Client: The target is a response regulator receiver domain-containing protein from Bacteroidota: MKKVLLIEDDAPLCLLLEKILKNTCEIFIINDGMEAWSWLTDGNTPDLIISDLKLPNLDGIELLENLSNSGLFTNIPVIVLSGYEDGSKRRRCLELGAFTYLLKPFDPQSLVTEVDRALAFRKENLLVN

The starting design is a 63-residue minibinder: SRIIDAFREEYGQTLLDIFRDVFEEIYKQAGGDKDKIREKIEARSHIMVPPAVELLMEFLDEL

Structure prediction before any mutation:
Amino acid sequence: MKKVLLIEDDAPLCLLLEKILKNTCEIFIINDGMEAWSWLTDGNTPDLIISDLKLPNLDGIELLENLSNSGLFTNIPVIVLSGYEDGSKRRRCLELGAFTYLLKPFDPQSLVTEVDRALAFRKENLLVN
Amino acid sequence: SRIIDAFREEYGQTLLDIFRDVFEEIYKQAGGDKDKIREKIEARSHIMVPPAVELLMEFLDEL
């Protein structure tokens, strides 16, 4: 079963996403960007990261910067969730290697579609490498 | 309820059941206080699409 790291500090949104994905994915929820980074550097390797941009202690752009600077995480797709319509944040996330950028509010079915696409991308990259 | 029936028809029973679980979480956070539940639903109107917000408000009205 695919492992998804969800980095989000809103409990009702965490519950929604966990319930939508639980039948196809094992969900690990962390509410803090620095804690999420520590979890990754402790040797935990998810198949997909879903991250909010607005997080305590280490924000989602800073997290993406850390991921992009490390060779250990270059094959892990990242889906960014954000309330920022500002195209500069979207462009920055994509430049840092985010798989996709979803604006809040988002349609839950659209999120499922992007998760499926990201996991398929991950699988193909692992097979080629 | 017409709102619940419309949501089920458009989005299906599975997603409807998930939003009932989301409502229960909000209910627990608010300690069952209807005014606080409404406030928490309204605070998330910029995170959730309007049909989901409308559904959560209908669940509140069922209390």

Where is the site?

Consultant: It spans the target's helical residues P12, L13, L15, L16, K19, I20, K22, P108, Q109 and V112, plus loop residues D10 and K104 through D107. Every structure, gain, loss and neutral effect here is computed rather than measured.

Client: Estimate whether binder changes I18F and D21L in helix 2, with R44H in helix 3, improve, impair or maintain binding.

Consultant: They likely impair it. Neither design has a reliable placement on the target, so contacts cannot say why. The parent sequence, meaning the best design so far, stays.

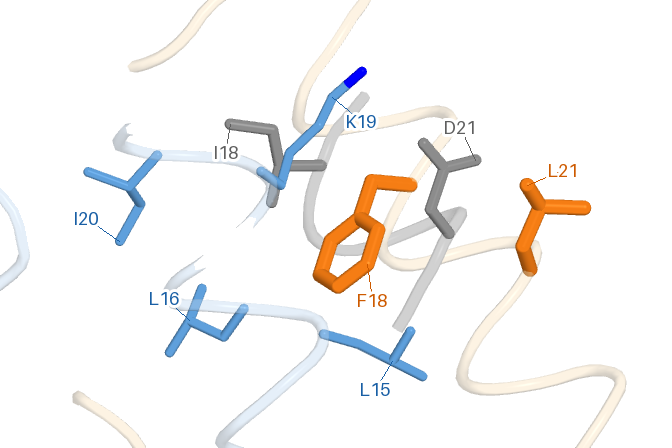
I18F and D21L near target L15, L16, K19 and I20, with old side chains gray, new ones orange and target residues blue. Dashes in these pictures mark polar contacts in a single prediction; the discussion ignores those that don't recur across predictions.

Client: Does D21E with the loop change I47K help or hurt?

Consultant: It is predicted to hurt. Lysine puts a charge at a hydrophobic position, but the binding geometry remains too uncertain to blame either change.

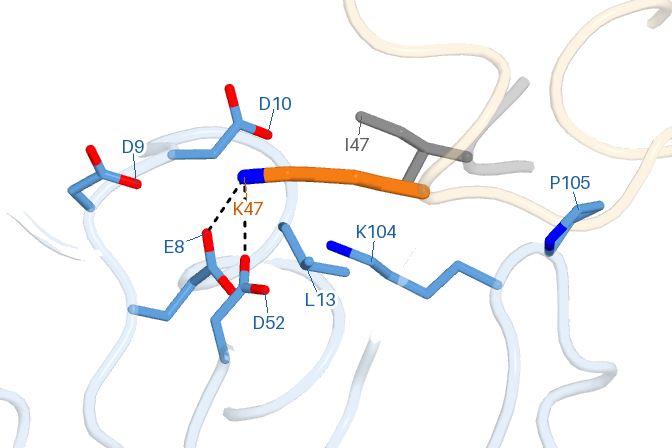
I47K near target D10, L13, K104 and P105.

Client: Categorise I18V: affinity-enhancing, affinity-reducing or affinity-neutral.

Consultant: Affinity-reducing, by prediction. Valine is one carbon smaller, but there is no dependable pose to show whether that costs any packing.

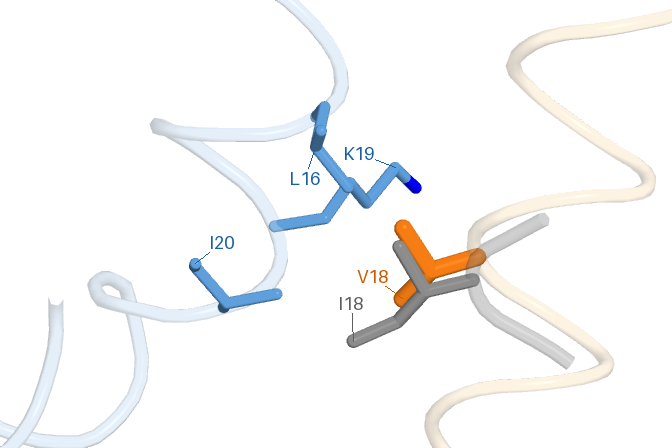
I18V beside target L16, K19 and I20.

Client: What is your estimate for D21E alone?

Consultant: It likely maintains binding and is not kept. The side chain lengthens and retains its charge, with placement still unresolved. This points to I47K as the liability in the earlier pair.

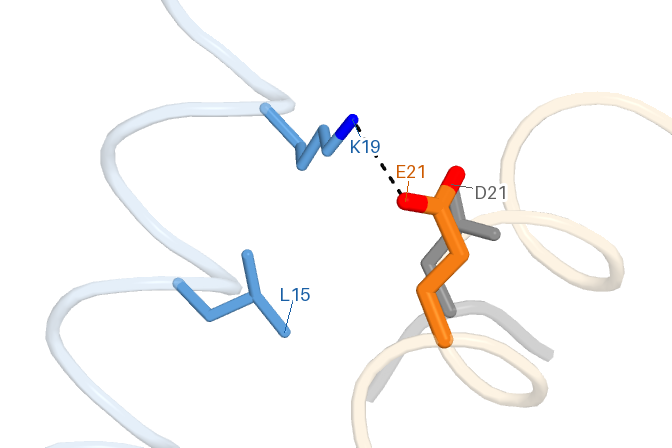
D21E beside target L15 and K19.

Client: Does V49M, in the binder's loop, help or hurt?

Consultant: It is predicted to help, and this variant becomes the parent sequence. A credible pose emerges, with M49 against target P108. The longer nonpolar side chain may help seat the loop on that ring.

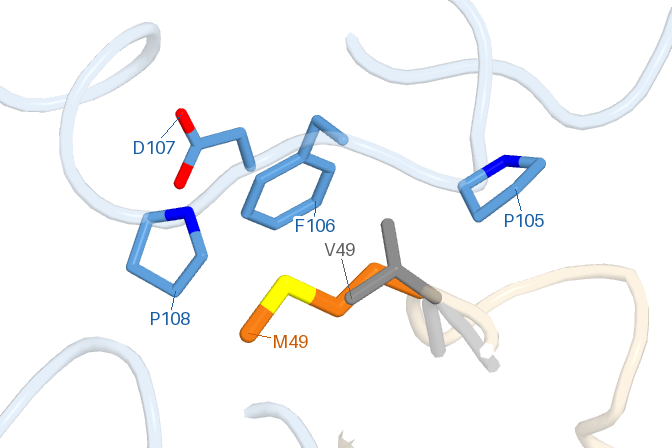
V49M with target P105, F106, D107 and P108.

Client: How would you categorise Q29V in helix 2 with I47L?

Consultant: As likely affinity-reducing. In the parent sequence, binder Q29 meets target P12, and binder I47 lies against target L13 and K104. The variant has no clear placement. Shortening the glutamine or moving the isoleucine's branch could be responsible.

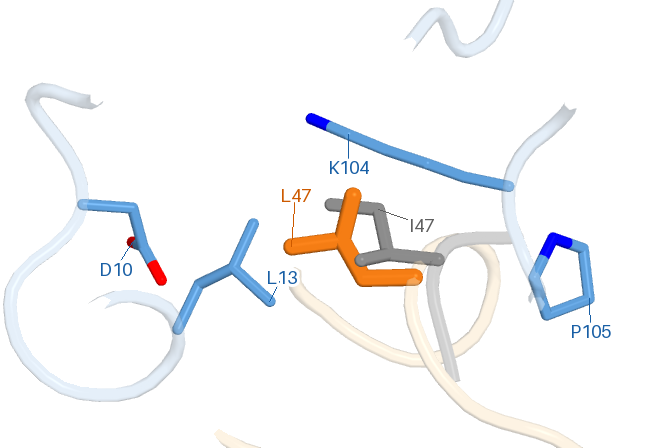
I47L with target D10, L13, K104 and P105.

Client: Do D5E, H46N and E62Q improve, impair or maintain binding?

Consultant: They likely maintain it, and are not carried forward. Binder positions 5 and 62, in helices 1 and 4, make no lasting target contact. Loop position 46 only grazes target K104 and P105 with either residue, so little changes at the interface.

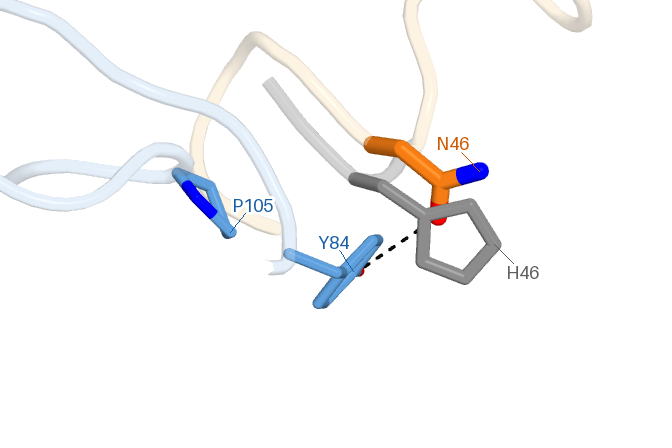
H46N near target Y84 and P105.

Client: Does V22Y in helix 2 help or hurt?

Consultant: It is predicted to hurt badly. Binder V22 rests on target L16, and with tyrosine the pose becomes uncertain. A large ring with a hydroxyl may not fit this hydrophobic contact.

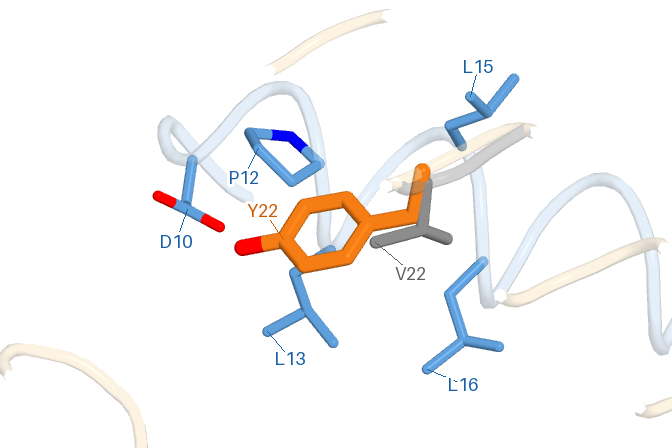
V22Y laid onto the earlier pose, near target P12, L15 and L16.

Client: Which category fits D21G?

Consultant: Strongly affinity-reducing, as computed. Binder D21 lies against target K19 and forms a salt bridge with it, whereas the variant cannot be placed reliably. Glycine removes that side chain and may also loosen helix 2.

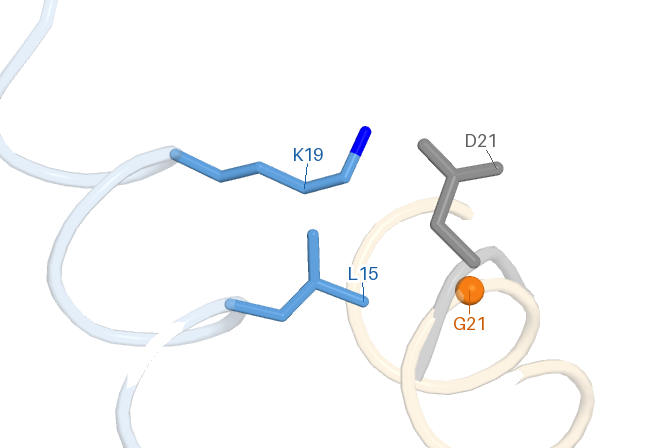
D21G beside target L15 and K19.

Client: Estimate the effect of D21N, R44N and I47K together.

Consultant: They likely impair binding greatly, and no trustworthy pose remains. The asparagines remove the charges that pair binder D21 with target K19 and binder R44 with target D10. R44 also touches target P12, while I47K introduces charge by target L13 and K104. Any of these could contribute.

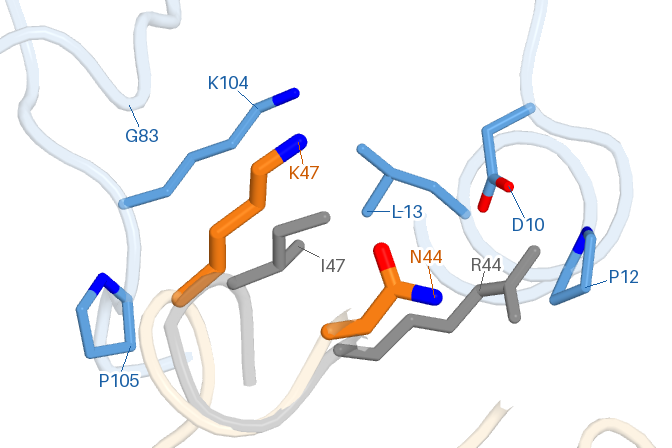
I47K and R44N laid onto the earlier pose, near target D10, P12, L13 and K104.

Client: Does V22A help or hurt?

Consultant: It is expected to hurt badly. The placement becomes doubtful, perhaps because alanine is too short to cover target L16 as valine does. Together with V22Y, this suggests a narrow size preference.

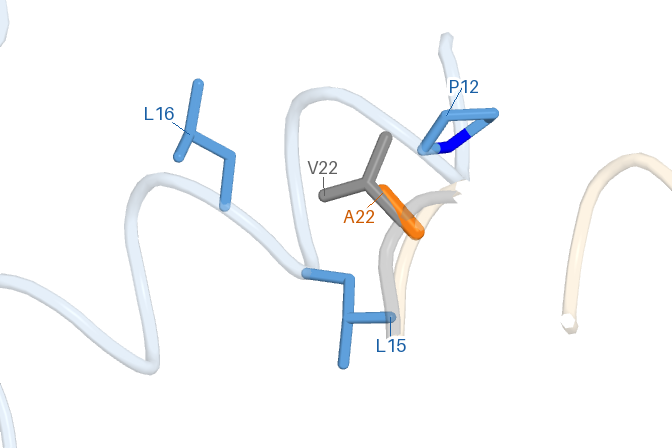
V22A laid onto the earlier pose, near target P12, L15 and L16.

Client: Categorise R44F.

Consultant: Strongly affinity-enhancing in the predictions, so it joins the parent sequence. F44 gives up arginine's salt bridge to target D10 but stays against target P12, where an aromatic face plausibly suits the proline ring.

The pose also shifts. Binder F19 gains target P108, binder V22 gains target L15, and binder D21 switches its salt bridge from target K19 to K22. Binder I18 leaves target L16, and binder E25 leaves target P12. The benefit may partly reflect this rearrangement.

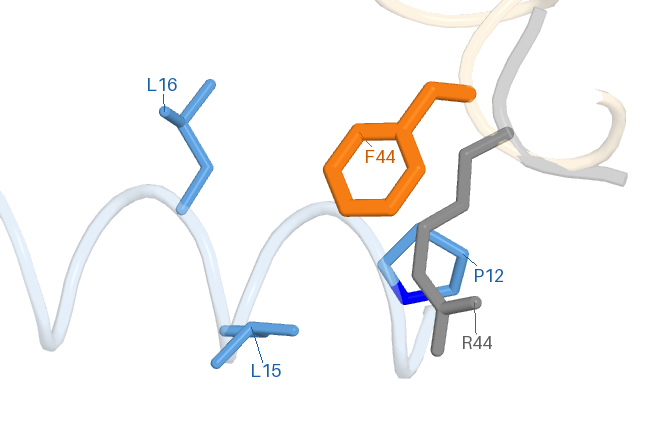
R44F near target P12, L15 and L16, with the old binder laid onto the new pose.

Client: Do the loop changes I47F and M48L improve, impair or maintain binding?

Consultant: They likely improve it, and both are kept. F47 retains isoleucine's contacts with target P12, L13 and F106, including the backbone hydrogen bond to F106, and adds L16 and K104. L48 meets target L16, F106 and P108, as methionine does.

Elsewhere, binder L15 gains target Q109 and binder A52 gains target P108. Binder E25 loses its packing against target K19, as does binder H46 against target D10 and P12. The larger ring may fill this hydrophobic patch better, though neither change is tested alone.

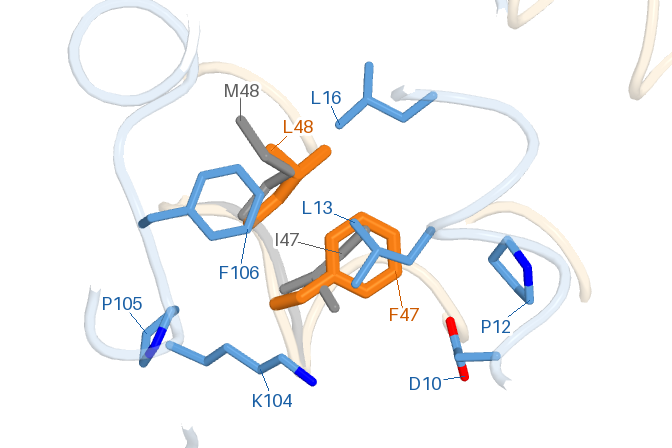
I47F and M48L with target P12, L13, L16, K104 and F106.

Client: Does I26V in helix 2, with A43G and F44M in helix 3, help or hurt?

Consultant: It is predicted to hurt badly. V26 still only brushes target L15, G43 loses alanine's faint contact with target P12, and M44 remains against that proline. Binder V22 loses target L15, while binder L48 and A52 lose target P108. Smaller or more flexible side chains may support the interface less well, but their effects cannot be separated.

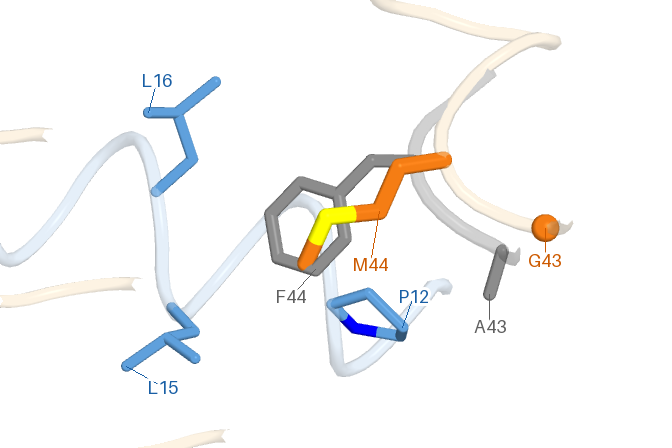
F44M and A43G near target P12, L15 and L16.

Client: How would you categorise I18V on the current parent sequence?

Consultant: As likely affinity-neutral, so I18 stays. Both residues reach target K19 and I20, which may make the extra carbon dispensable here. The same change is unfavorable in the starting design, so context appears to matter.

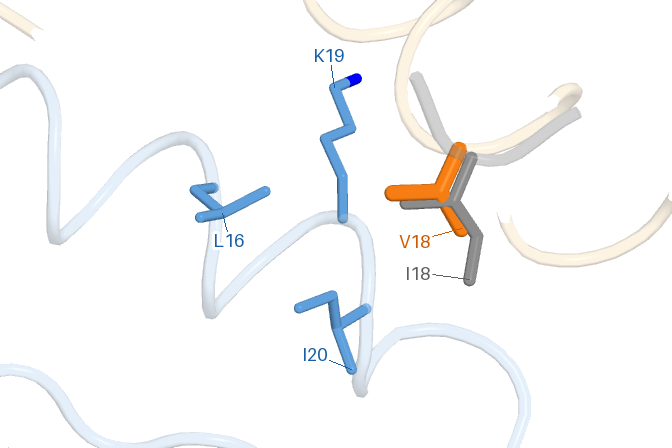
I18V with target L16, K19 and I20.

Client: Estimate the effect of T14F and I26L in helix 2, with M49V.

Consultant: They likely improve binding, and all are kept. F14 skims target I20 and V112, where threonine has no persistent contact. L26 sits against target L15, which isoleucine only brushes. V49 loses methionine's contact with target P105 but retains F106, D107 and the backbone hydrogen bond to F106.

Binder Y11 gains target P108 as binder A52 loses it. Binder V22 also loses target L15, and binder F47 loses target L16. Closer packing along helix 2 may explain the gain, but no change is isolated, so restoring valine is not necessarily helpful itself.

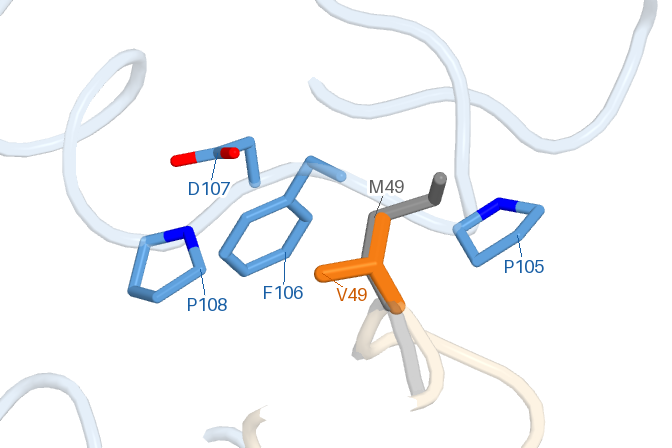
M49V with target P105, F106, D107 and P108.

Client: Which design is best overall?

Consultant: That variant, which is predicted to bind far better than the start and has a confidently modelled interface. It carries T14F, I26L, R44F, I47F and M48L: SRIIDAFREEYGQFLLDIFRDVFEELYKQAGGDKDKIREKIEAFSHFLVPPAVELLMEFLDEL

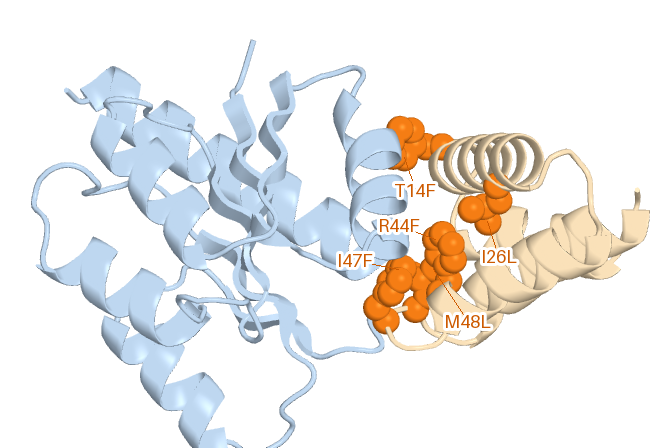
The final complex, with the target pale blue, the binder pale orange and side chains that differ from the start as orange spheres.

Client: What does this target want from a binder?

Consultant: The predictions favor hydrophobic packing with polar contacts around it. On the binder, that means aromatic F44 against target P12, aromatic F47 against target P12, L13, K104 and F106, and aliphatic L48 against target L16, F106 and P108. Binder positions 47 and 49 hydrogen-bond to target F106 through the backbone, with either valine or methionine at 49.

Along helix 2, they favor nonpolar side chains: binder L15 and F19 on target P108, binder I18 on target I20, medium-sized binder V22 on target L16, and binder L26 on target L15. An acidic residue appears to suit binder position 21, beside target K19. Binder Y11 and H46 add hydrogen bonds to target D107 and D10, respectively.

They disfavor glycine at binder position 21 and either alanine or tyrosine at 22. Lysine at 47 and swapping F44 for methionine also look risky, although that evidence comes only from combined changes.